# Side-chain swaps in a nanobody against a UspA domain-containing protein

The target is a UspA domain-containing protein from Bacteria candidate phyla.

Target sequence: MFQKILIANDGSDCAFKALRAAVKLARRSGAELHQLSVEEHLPHYAATVGEVIEKQLEDQRYFEKVAEESKQIAADESVRLTCHILPGHEVETVVRFAEENHFDLLVIGHKGHSKIWPFHMGSTASKIADHVKCSLLIVQ

Starting nanobody, numbered sequentially rather than by an antibody scheme: QVQLVESGGGLVRTGGSLRLSCAASGSSIGDLAVKWYRQAPGLQREWIATIFSDGSTDYASSVEGRFTGSRENEETVYLYLNNLEPEDTAVYYCEVKDPDLRKSYWGQGTQVTVSS

The predicted pose of the binder on its target:
């Protein structure tokens, strides 16, 4: 039985669907449930220091809102969700966080699309599947 | 069936403190998370805290560091409101949701008024 579950959440509808599945698993199993959101800091077209700082603040506010909504979804099932927001490359950060913190299940959506950082559909999930060392649940 | 009653509200000056309680009757709420909300006039109901069955707590950023939740027993939880400010004026509600019955239970609310 899984004891420590990680859900990756980029704020997409697919990620929230995966969160609801992870919450139900944690409720039935008693597993510790964590969520990771990754802030990719790539100000590809930023012209000034002020524009870079404003983009970073917008990203932070976005994922704080995702985390608060996620905590409410979990609390409706009487499940505590611990949320993490970390900077870095999404695939690298998710895989490393899961291994370093000894998660035994990683839950992800089939497709992710960050409102702030667009990804190719399905490519993040595929790359995570190639590199993660714990069990993986992909929710469609 | 669960009935919830909030109490402990009142009038307090800026910087003051209050203790709210949420008391259940009819059934135990010891296995359920208890959520606190508040609603200021003309605004939407705002989540502010959750107290889990093991006594652990989560808070909204607007109240973190000032409000503290605790579980007294299987029927009663408290919310301690410290360093109150006029923007904390609202009716405070508690809610439990039974996920197996898919039913939410709410109290009638308790008024908190913070004067300058």
């Amino acid at each position: 039985m899984f004891q420590k579950i990680l859900i990756a959440n980029d704020g997409s509808d697919c990620a929230f669907k995966a969160l609801r599945a992870a919450v139900k698993l944690a409720r039935r199993s008693g597993a510790e449930l964590h969520q990771l959101s990754v802030e990719e800091h790539l100000p590809h077209y930023a012209a000034t220091v002020g524009e870079v700082i404003e983009k970073q603040l917008e990203d932070q506010r976005y994922f704080e809102k995702v985390a608060e909504e996620s905590k409410q979804i979990a609390a409706d099932e009487s499940v505590r969700l611990t949320c993490h927001i970390l900077p870095g490359h999404e695939v690298e950060t998710v895989v490393r966080f899961a291994e370093e913190n000894h998660f035994d299940l990683l839950v992800i959506g089939h497709k992710g699309h960050s409102k702030i950082w667009p990804f190719h559909m399905g490519s993040t999930a595929s790359k995570i599947a190639d590199h993660v060392k714990c069990s993986l649940l992909i929710v469609q | 069936q669960v009935q919830l009653v909030e109490s402990g509200g009142g009038l307090v000056r800026t910087g003051g403190s209050l203790r709210l309680s949420c008391a259940a009757s009819g059934s135990s709420i010891g296995d359920l998370a208890v959520k606190w909300y508040r609603q200021a006039p003309g605004l939407q109901r705002e989540w502010i805290a959750t107290i889990f069955s093991d006594g652990s707590t989560d808070y909204a950023s607007s109240v973190e560091g000032r409000f503290t939740g605790s579980r007294e027993n299987e029927e009663t939880v408290y919310l301690y409101l410290n360093n109150l400010e006029p923007e904390d004026t609202a009716v405070y509600y508690c809610e439990v949701k039974d996920p197996d019955l898919r039913k939410s239970y709410w109290g009638q609310g308790t008024q908190v008024t913070v004067s300058s």

Every structure and effect described here comes from computational prediction, and none is measured.

## Round 1: F to L at position 52, S to L at position 56

In the binder's CDR2, F52 rests against target A75, S78, V79 and R80, while S56 touches the same arginine. With leucine at both positions, the design comes out far behind in the prediction. No reliable binding mode emerges, possibly because leucine cannot replace the broad aromatic face. The starting design remains the running best.

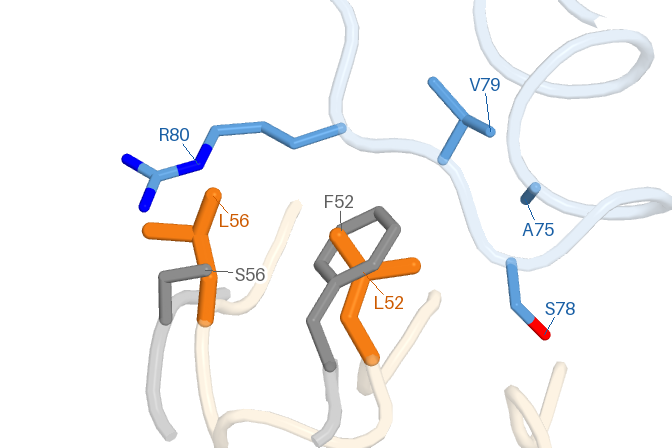
The leucine swaps at positions 52 and 56 beside target A75, S78, V79 and R80, with old side chains gray, new ones orange and target residues blue. The close-ups each come from a single predicted structure, whose polar contacts are dashed; only those that persist from model to model count as bonds in the text.

## Round 2: S to T at position 28, G to S at position 30

Neither of these CDR1 residues contacts the target steadily. The pair of swaps is expected to hurt. The new residues also lack steady contacts, but binder K35 loses its hydrogen bond to target Q72, and framework W47 meets target E68. Replacing a flexible glycine may alter the loop indirectly.

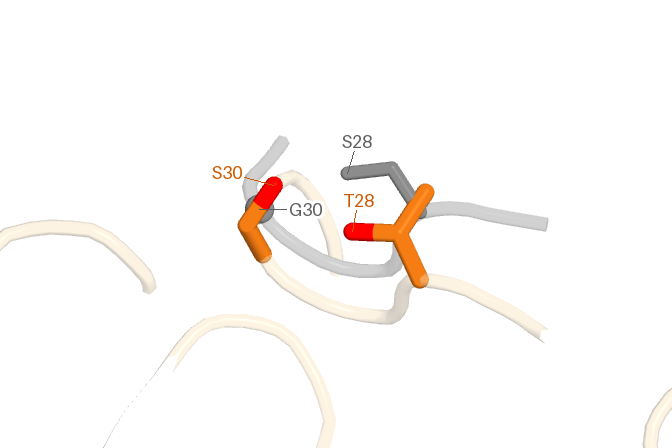
The swaps to T28 and S30, with no target residue near enough to draw.

## Round 3: T to W at position 57, D to W at position 100

Binder T57 hydrogen-bonds through its backbone to target R80, and D100 in CDR3 forms a salt bridge with target R27. The double tryptophan variant underperforms badly in silico. It has no dependable placement, perhaps reflecting the lost charge pair, the added bulk or both.

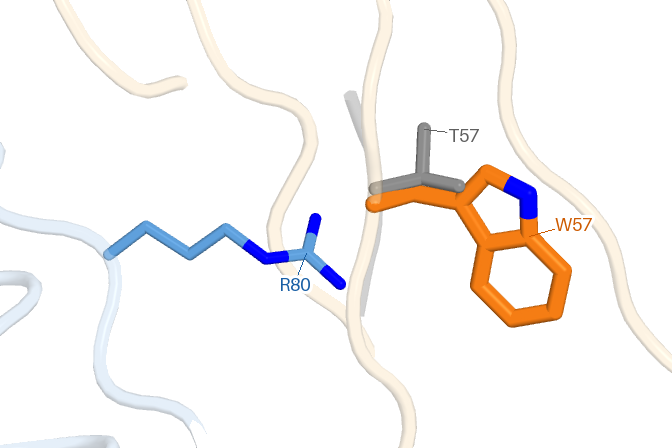
The swap to W57 near target R80.

## Round 4: F to M at position 52, D to Y at position 58

Binder F52 covers the patch around target V79, and binder D58 pairs with target R80. The prediction puts this variant far behind and leaves its pose uncertain. Removing a rigid ring and a negative charge together plausibly undermines the hold on that arginine.

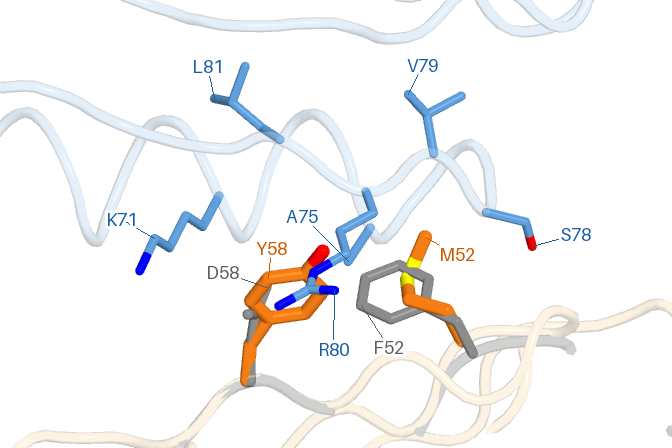
The swaps to M52 and Y58, laid onto the earlier pose, near target A75, S78, V79 and R80.

## Round 5: L to N at position 32, F to L at position 52

L32 in CDR1 only grazes target S78, whereas binder F52 packs against it and its neighbours. These swaps are expected to hurt greatly. The binder cannot be placed with confidence, and this second setback with L52 casts suspicion on the loss of phenylalanine.

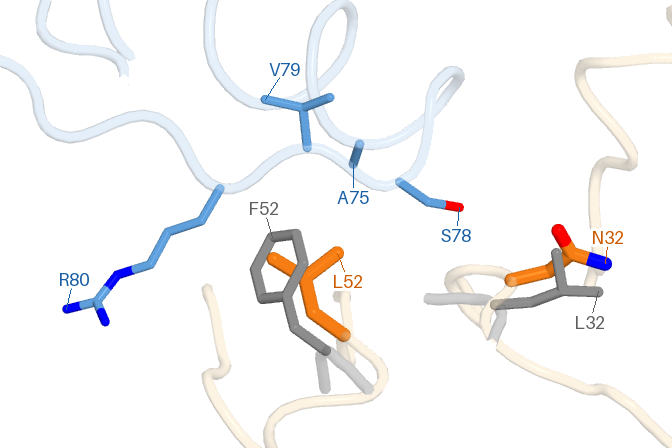
The swaps to N32 and L52, with target A75, S78, V79 and R80.

## Round 6: F to Y at position 52, D to Y at position 100

Tyrosines replace the binder's ring over target V79 and its acidic partner for target R27. The result falls far behind in the prediction. No convincing complex forms. The extra hydroxyl at position 52 may be awkward to bury, although the missing salt bridge could also be responsible.

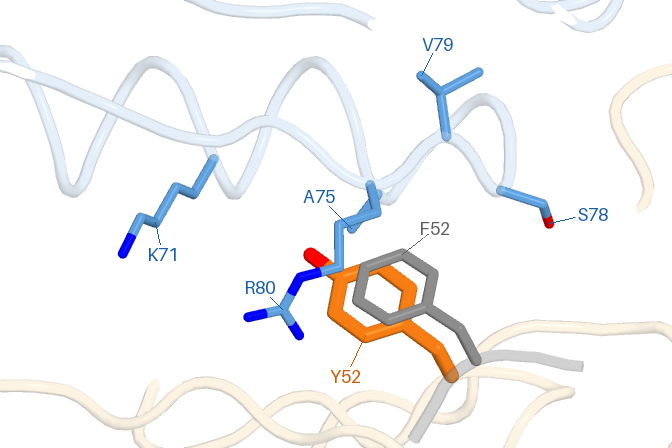
The swap to Y52 among target K71, A75, S78, V79 and R80.

## Round 7: A to Y at position 33, K to S at position 35

In CDR1, A33 lies against target S78 and hydrogen-bonds to it through the backbone, while K35 bonds to target Q72 and D76. This variant underperforms in silico. It docks differently, with binder Y33 against target E92, V95 and R96 and hydrogen-bonded to E99, and binder S35 bonded to target E92. A large ring probably fits the original site poorly, and serine cannot replace the lysine's charge.

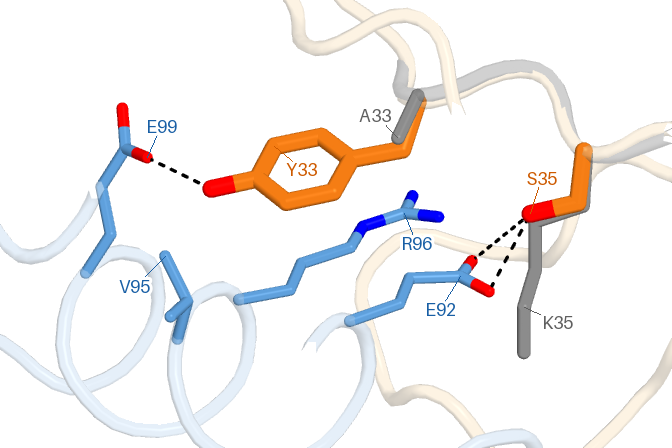
The swaps to Y33 and S35 near target E92, V95, R96 and E99, with the old binder laid onto the new pose.

## Round 8: L to M at position 32, D to Q at position 100

Binder L32 brushes target S78, and binder D100 pairs with target R27. Together the swaps come out behind in the prediction. Neither new residue holds a steady contact, and neutral glutamine cannot form the salt bridge, a likely cost. Elsewhere the binder gains contacts with target A75 and E68 but loses others, including its K35 hydrogen bond and K97 salt bridge.

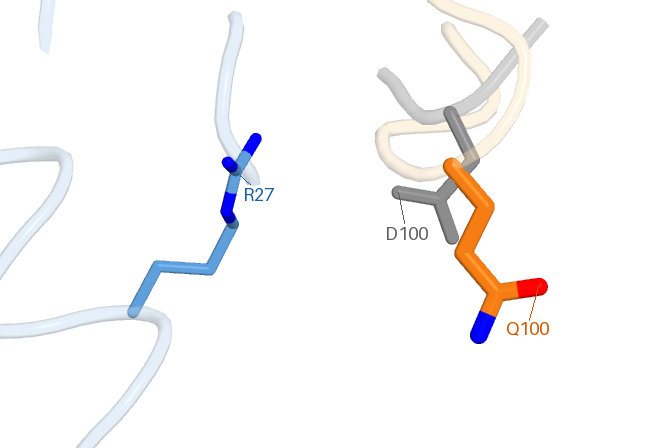
The swap to Q100 beside target R27.

## Round 9: A to T at position 33, F to W at position 52

Binder A33 and F52 both press against target S78. Enlarging the two is expected to hurt severely. The predicted pose becomes unreliable, suggesting little spare room around this target loop.

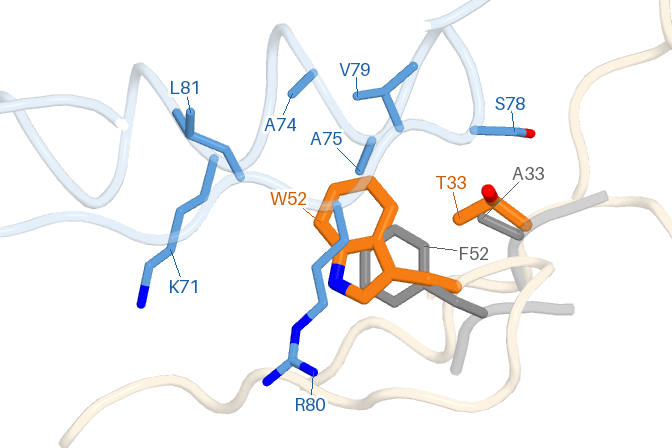
The swaps to T33 and W52, laid onto the earlier pose, near target A75, S78, V79 and R80.

## Round 10: S to F at position 56, K to R at position 97

Binder S56 touches target R80, and K97 in CDR3 packs and forms a salt bridge with target D76. The variant outperforms the starting design in silico and becomes the running best. F56 lies against target R80, whose salt bridge moves from binder D58 to D54, while R97 touches target D76 without a salt bridge. An aromatic face can stack well on arginine, but neither swap can be credited alone.

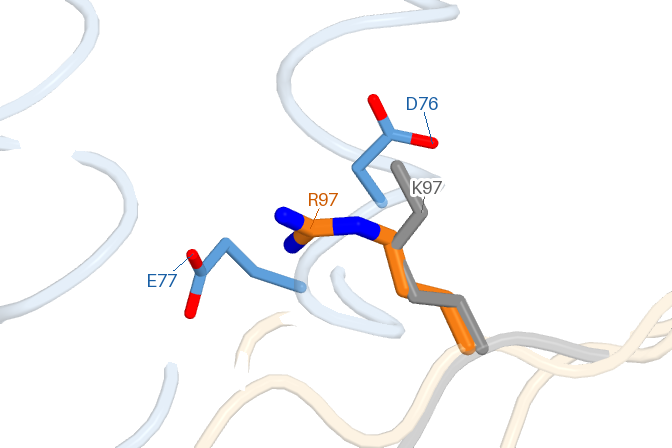
The swap to R97 beside target D76 and E77.

## Round 11: D to Q at position 31, D to Y at position 100

Binder D31 skims target S78, and binder D100 still pairs with target R27. The prediction places these swaps behind the running best. Q31 remains marginal, Y100 finds no steady partner, and binder K35 loses its bond to target Q72. As with glutamine earlier, the missing negative charge at position 100 is a plausible cause.

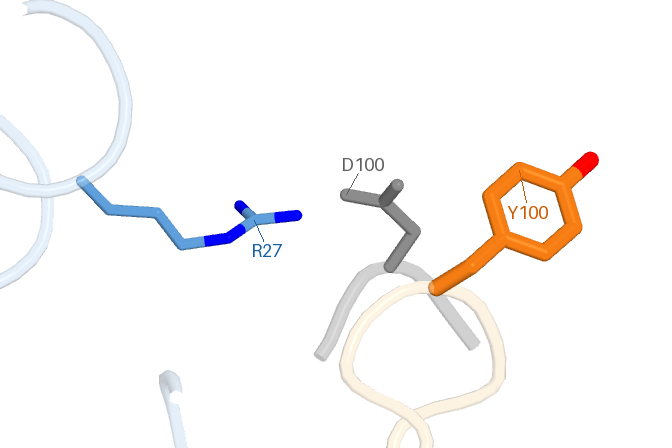
The swap to Y100 beside target R27.

## Round 12: L to Y at position 32, K to F at position 35

Binder L32 hardly meets target S78, while binder K35 bonds to target Q72 and D76 and now also touches A75. The aromatic pair underperforms by a wide margin in silico. Y32 stays peripheral, and F35 keeps only the contact with target A75. Although binder R97 gains a salt bridge to target D76, this apparently cannot replace the polar bonds from position 35.

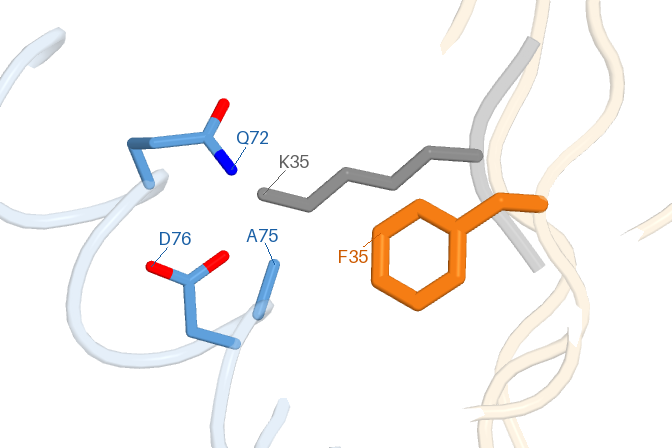
The swap to F35 beside target Q72, A75 and D76.

## Round 13: F to Y at position 52, R to D at position 97

Binder F52 sits over target A75 and the adjoining loop, and binder R97 leans on target D76. These swaps are expected to hurt substantially. No trustworthy pose remains. Aspartate would probably repel target D76, and tyrosine may add a penalty of its own.

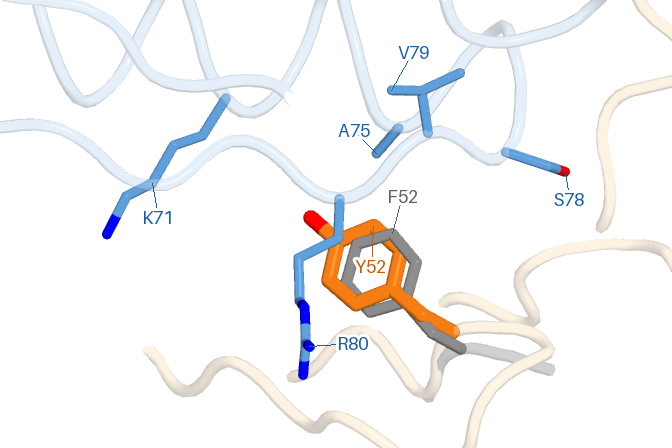
The swap to Y52, laid onto the earlier pose, with target K71, A75, S78, V79 and R80.

## Round 14: A to Y at position 33, P to Y at position 99

Binder A33 nestles against target S78, and P99 in CDR3 contacts target R27 and E77. With two tyrosines, the design lands far behind in the prediction. Its placement is unresolved; crowding at position 33 and a reshaped CDR3 are both possible explanations.

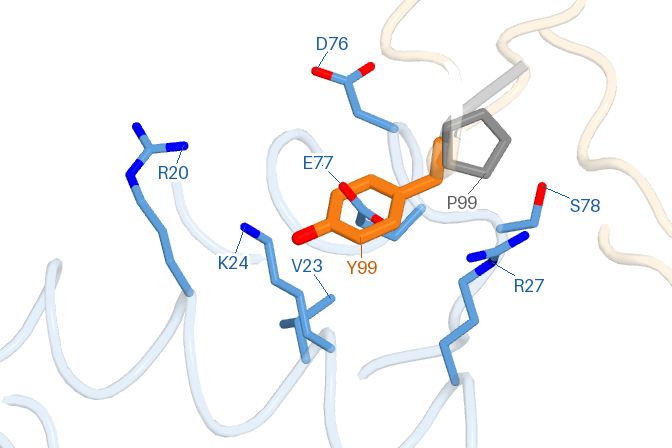
The swap to Y99 near target K24, R27, D76 and E77.

## Round 15: A to N at position 33, F to E at position 56

Binder A33 and F56 contact target S78 and R80, respectively. In silico, the variant underperforms heavily. It yields no credible pose. Every larger residue tried at position 33 accompanies a setback, which points to a size limit there without proving one.

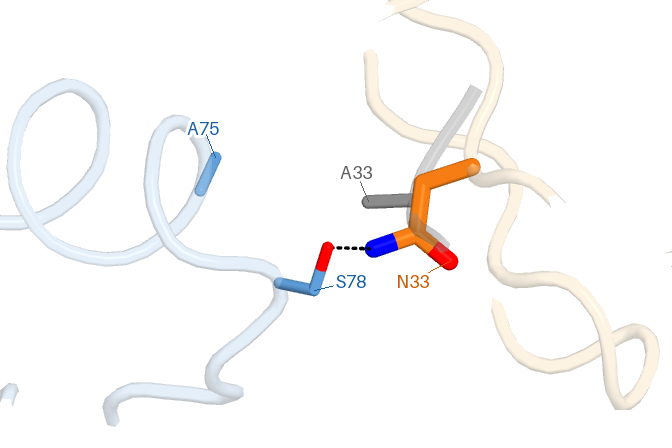
The swap to N33 beside target A75 and S78.

## Round 16: K to R at position 35, F to E at position 56

Binder K35 engages target Q72, A75 and D76, and binder F56 rests on target R80. This pair comes out ahead in the prediction and is carried forward as the running best. R35 keeps the lysine's contacts, adding a hydrogen bond to the backbone of target Q72 and packing against D76. E56 both touches target R80 and forms a salt bridge with it. Arginine's extra hydrogen-bond donors and glutamate's complementary charge could each contribute. The result also makes N33 the likelier culprit in round 15.

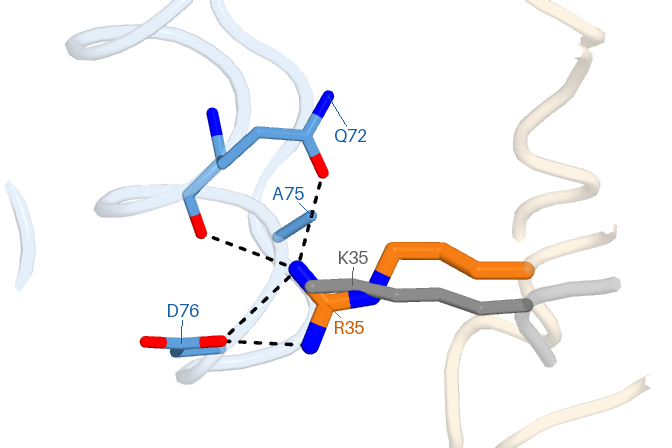
The swap to R35 beside target Q72, A75 and D76.

## Round 17: F to Y at position 52, D to N at position 58

In the running best, F52 covers target S78, V79 and R80, and binder D58 again pairs with that arginine. These modest chemical changes are expected to hurt greatly. The pose shifts: Y52 loses target S78, N58 only grazes target K71 and L81, binder E56 loses its salt bridge, and binder R35 stops packing against target D76. The added hydroxyl, the lost charge or both seem to unsettle the wider interface.

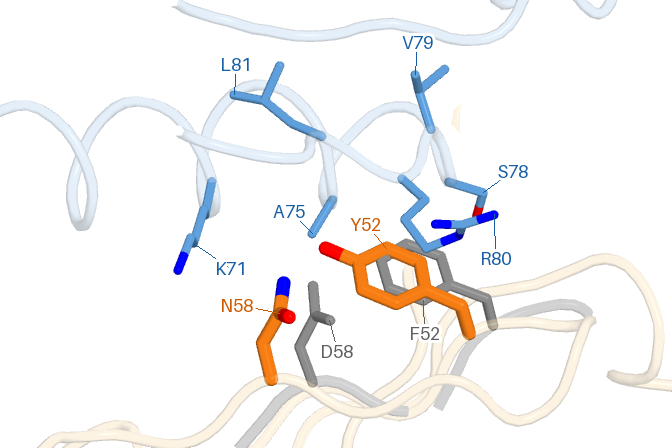
The swaps to Y52 and N58 among target K71, S78, V79, R80 and L81.

## Round 18: L to K at position 32, E to F at position 56

Binder L32 lightly touches target S78, and binder E56 pairs with target R80. The variant comes out about level in the prediction, so the running best stands. K32 remains peripheral, and F56 packs against target R80 without a salt bridge. Position 56 thus seems to accept either residue, hinting that R35 drives the gain in round 16, although K32 clouds the comparison.

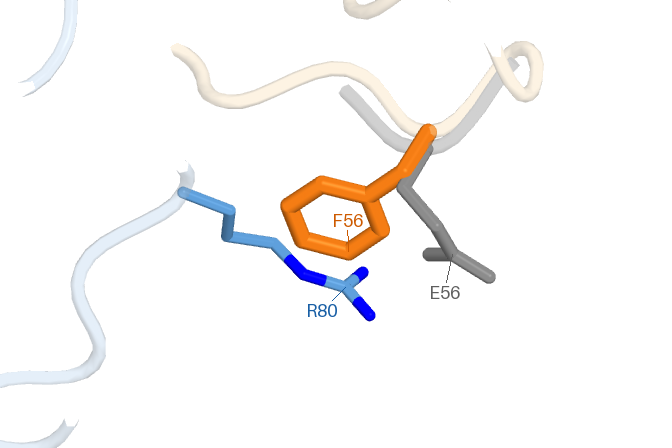
The swap to F56 beside target R80.

## The overall best design and what the target favors

The overall best is the round 16 design, which comes out far ahead of the start in the prediction and has a confidently modelled interface. It differs from the start by K to R at position 35, S to E at position 56 and K to R at position 97.

Final sequence: QVQLVESGGGLVRTGGSLRLSCAASGSSIGDLAVRWYRQAPGLQREWIATIFSDGETDYASSVEGRFTGSRENEETVYLYLNNLEPEDTAVYYCEVRDPDLRKSYWGQGTQVTVSS

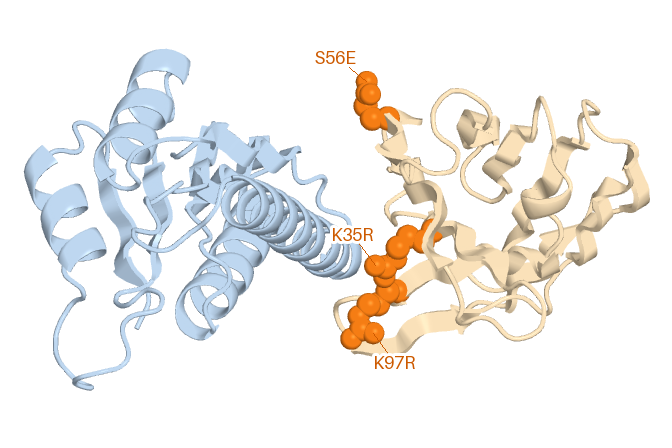
The whole final complex, with the target pale blue, the binder pale orange and side chains that differ from the start as orange spheres.

The predictions favor a close fit on the target's S78 to R80 loop, flanked by complementary charges. That fit comes from a small alanine at binder position 33 and phenylalanine at 52. Positive side chains at 35 and 97, both arginine in the best design, suit the target helix bearing Q72 and D76. Target R80 is best met by aspartate at binder position 58 with glutamate or phenylalanine at 56, and target R27 by proline at 99 and aspartate at 100.

Because the swaps come in pairs, these single-position preferences remain inferences. The predictions argue against enlarging binder position 33, replacing F52 even with another aromatic residue, removing the positive charge at 35 or reversing it at 97, and giving up the acids at 58 and 100.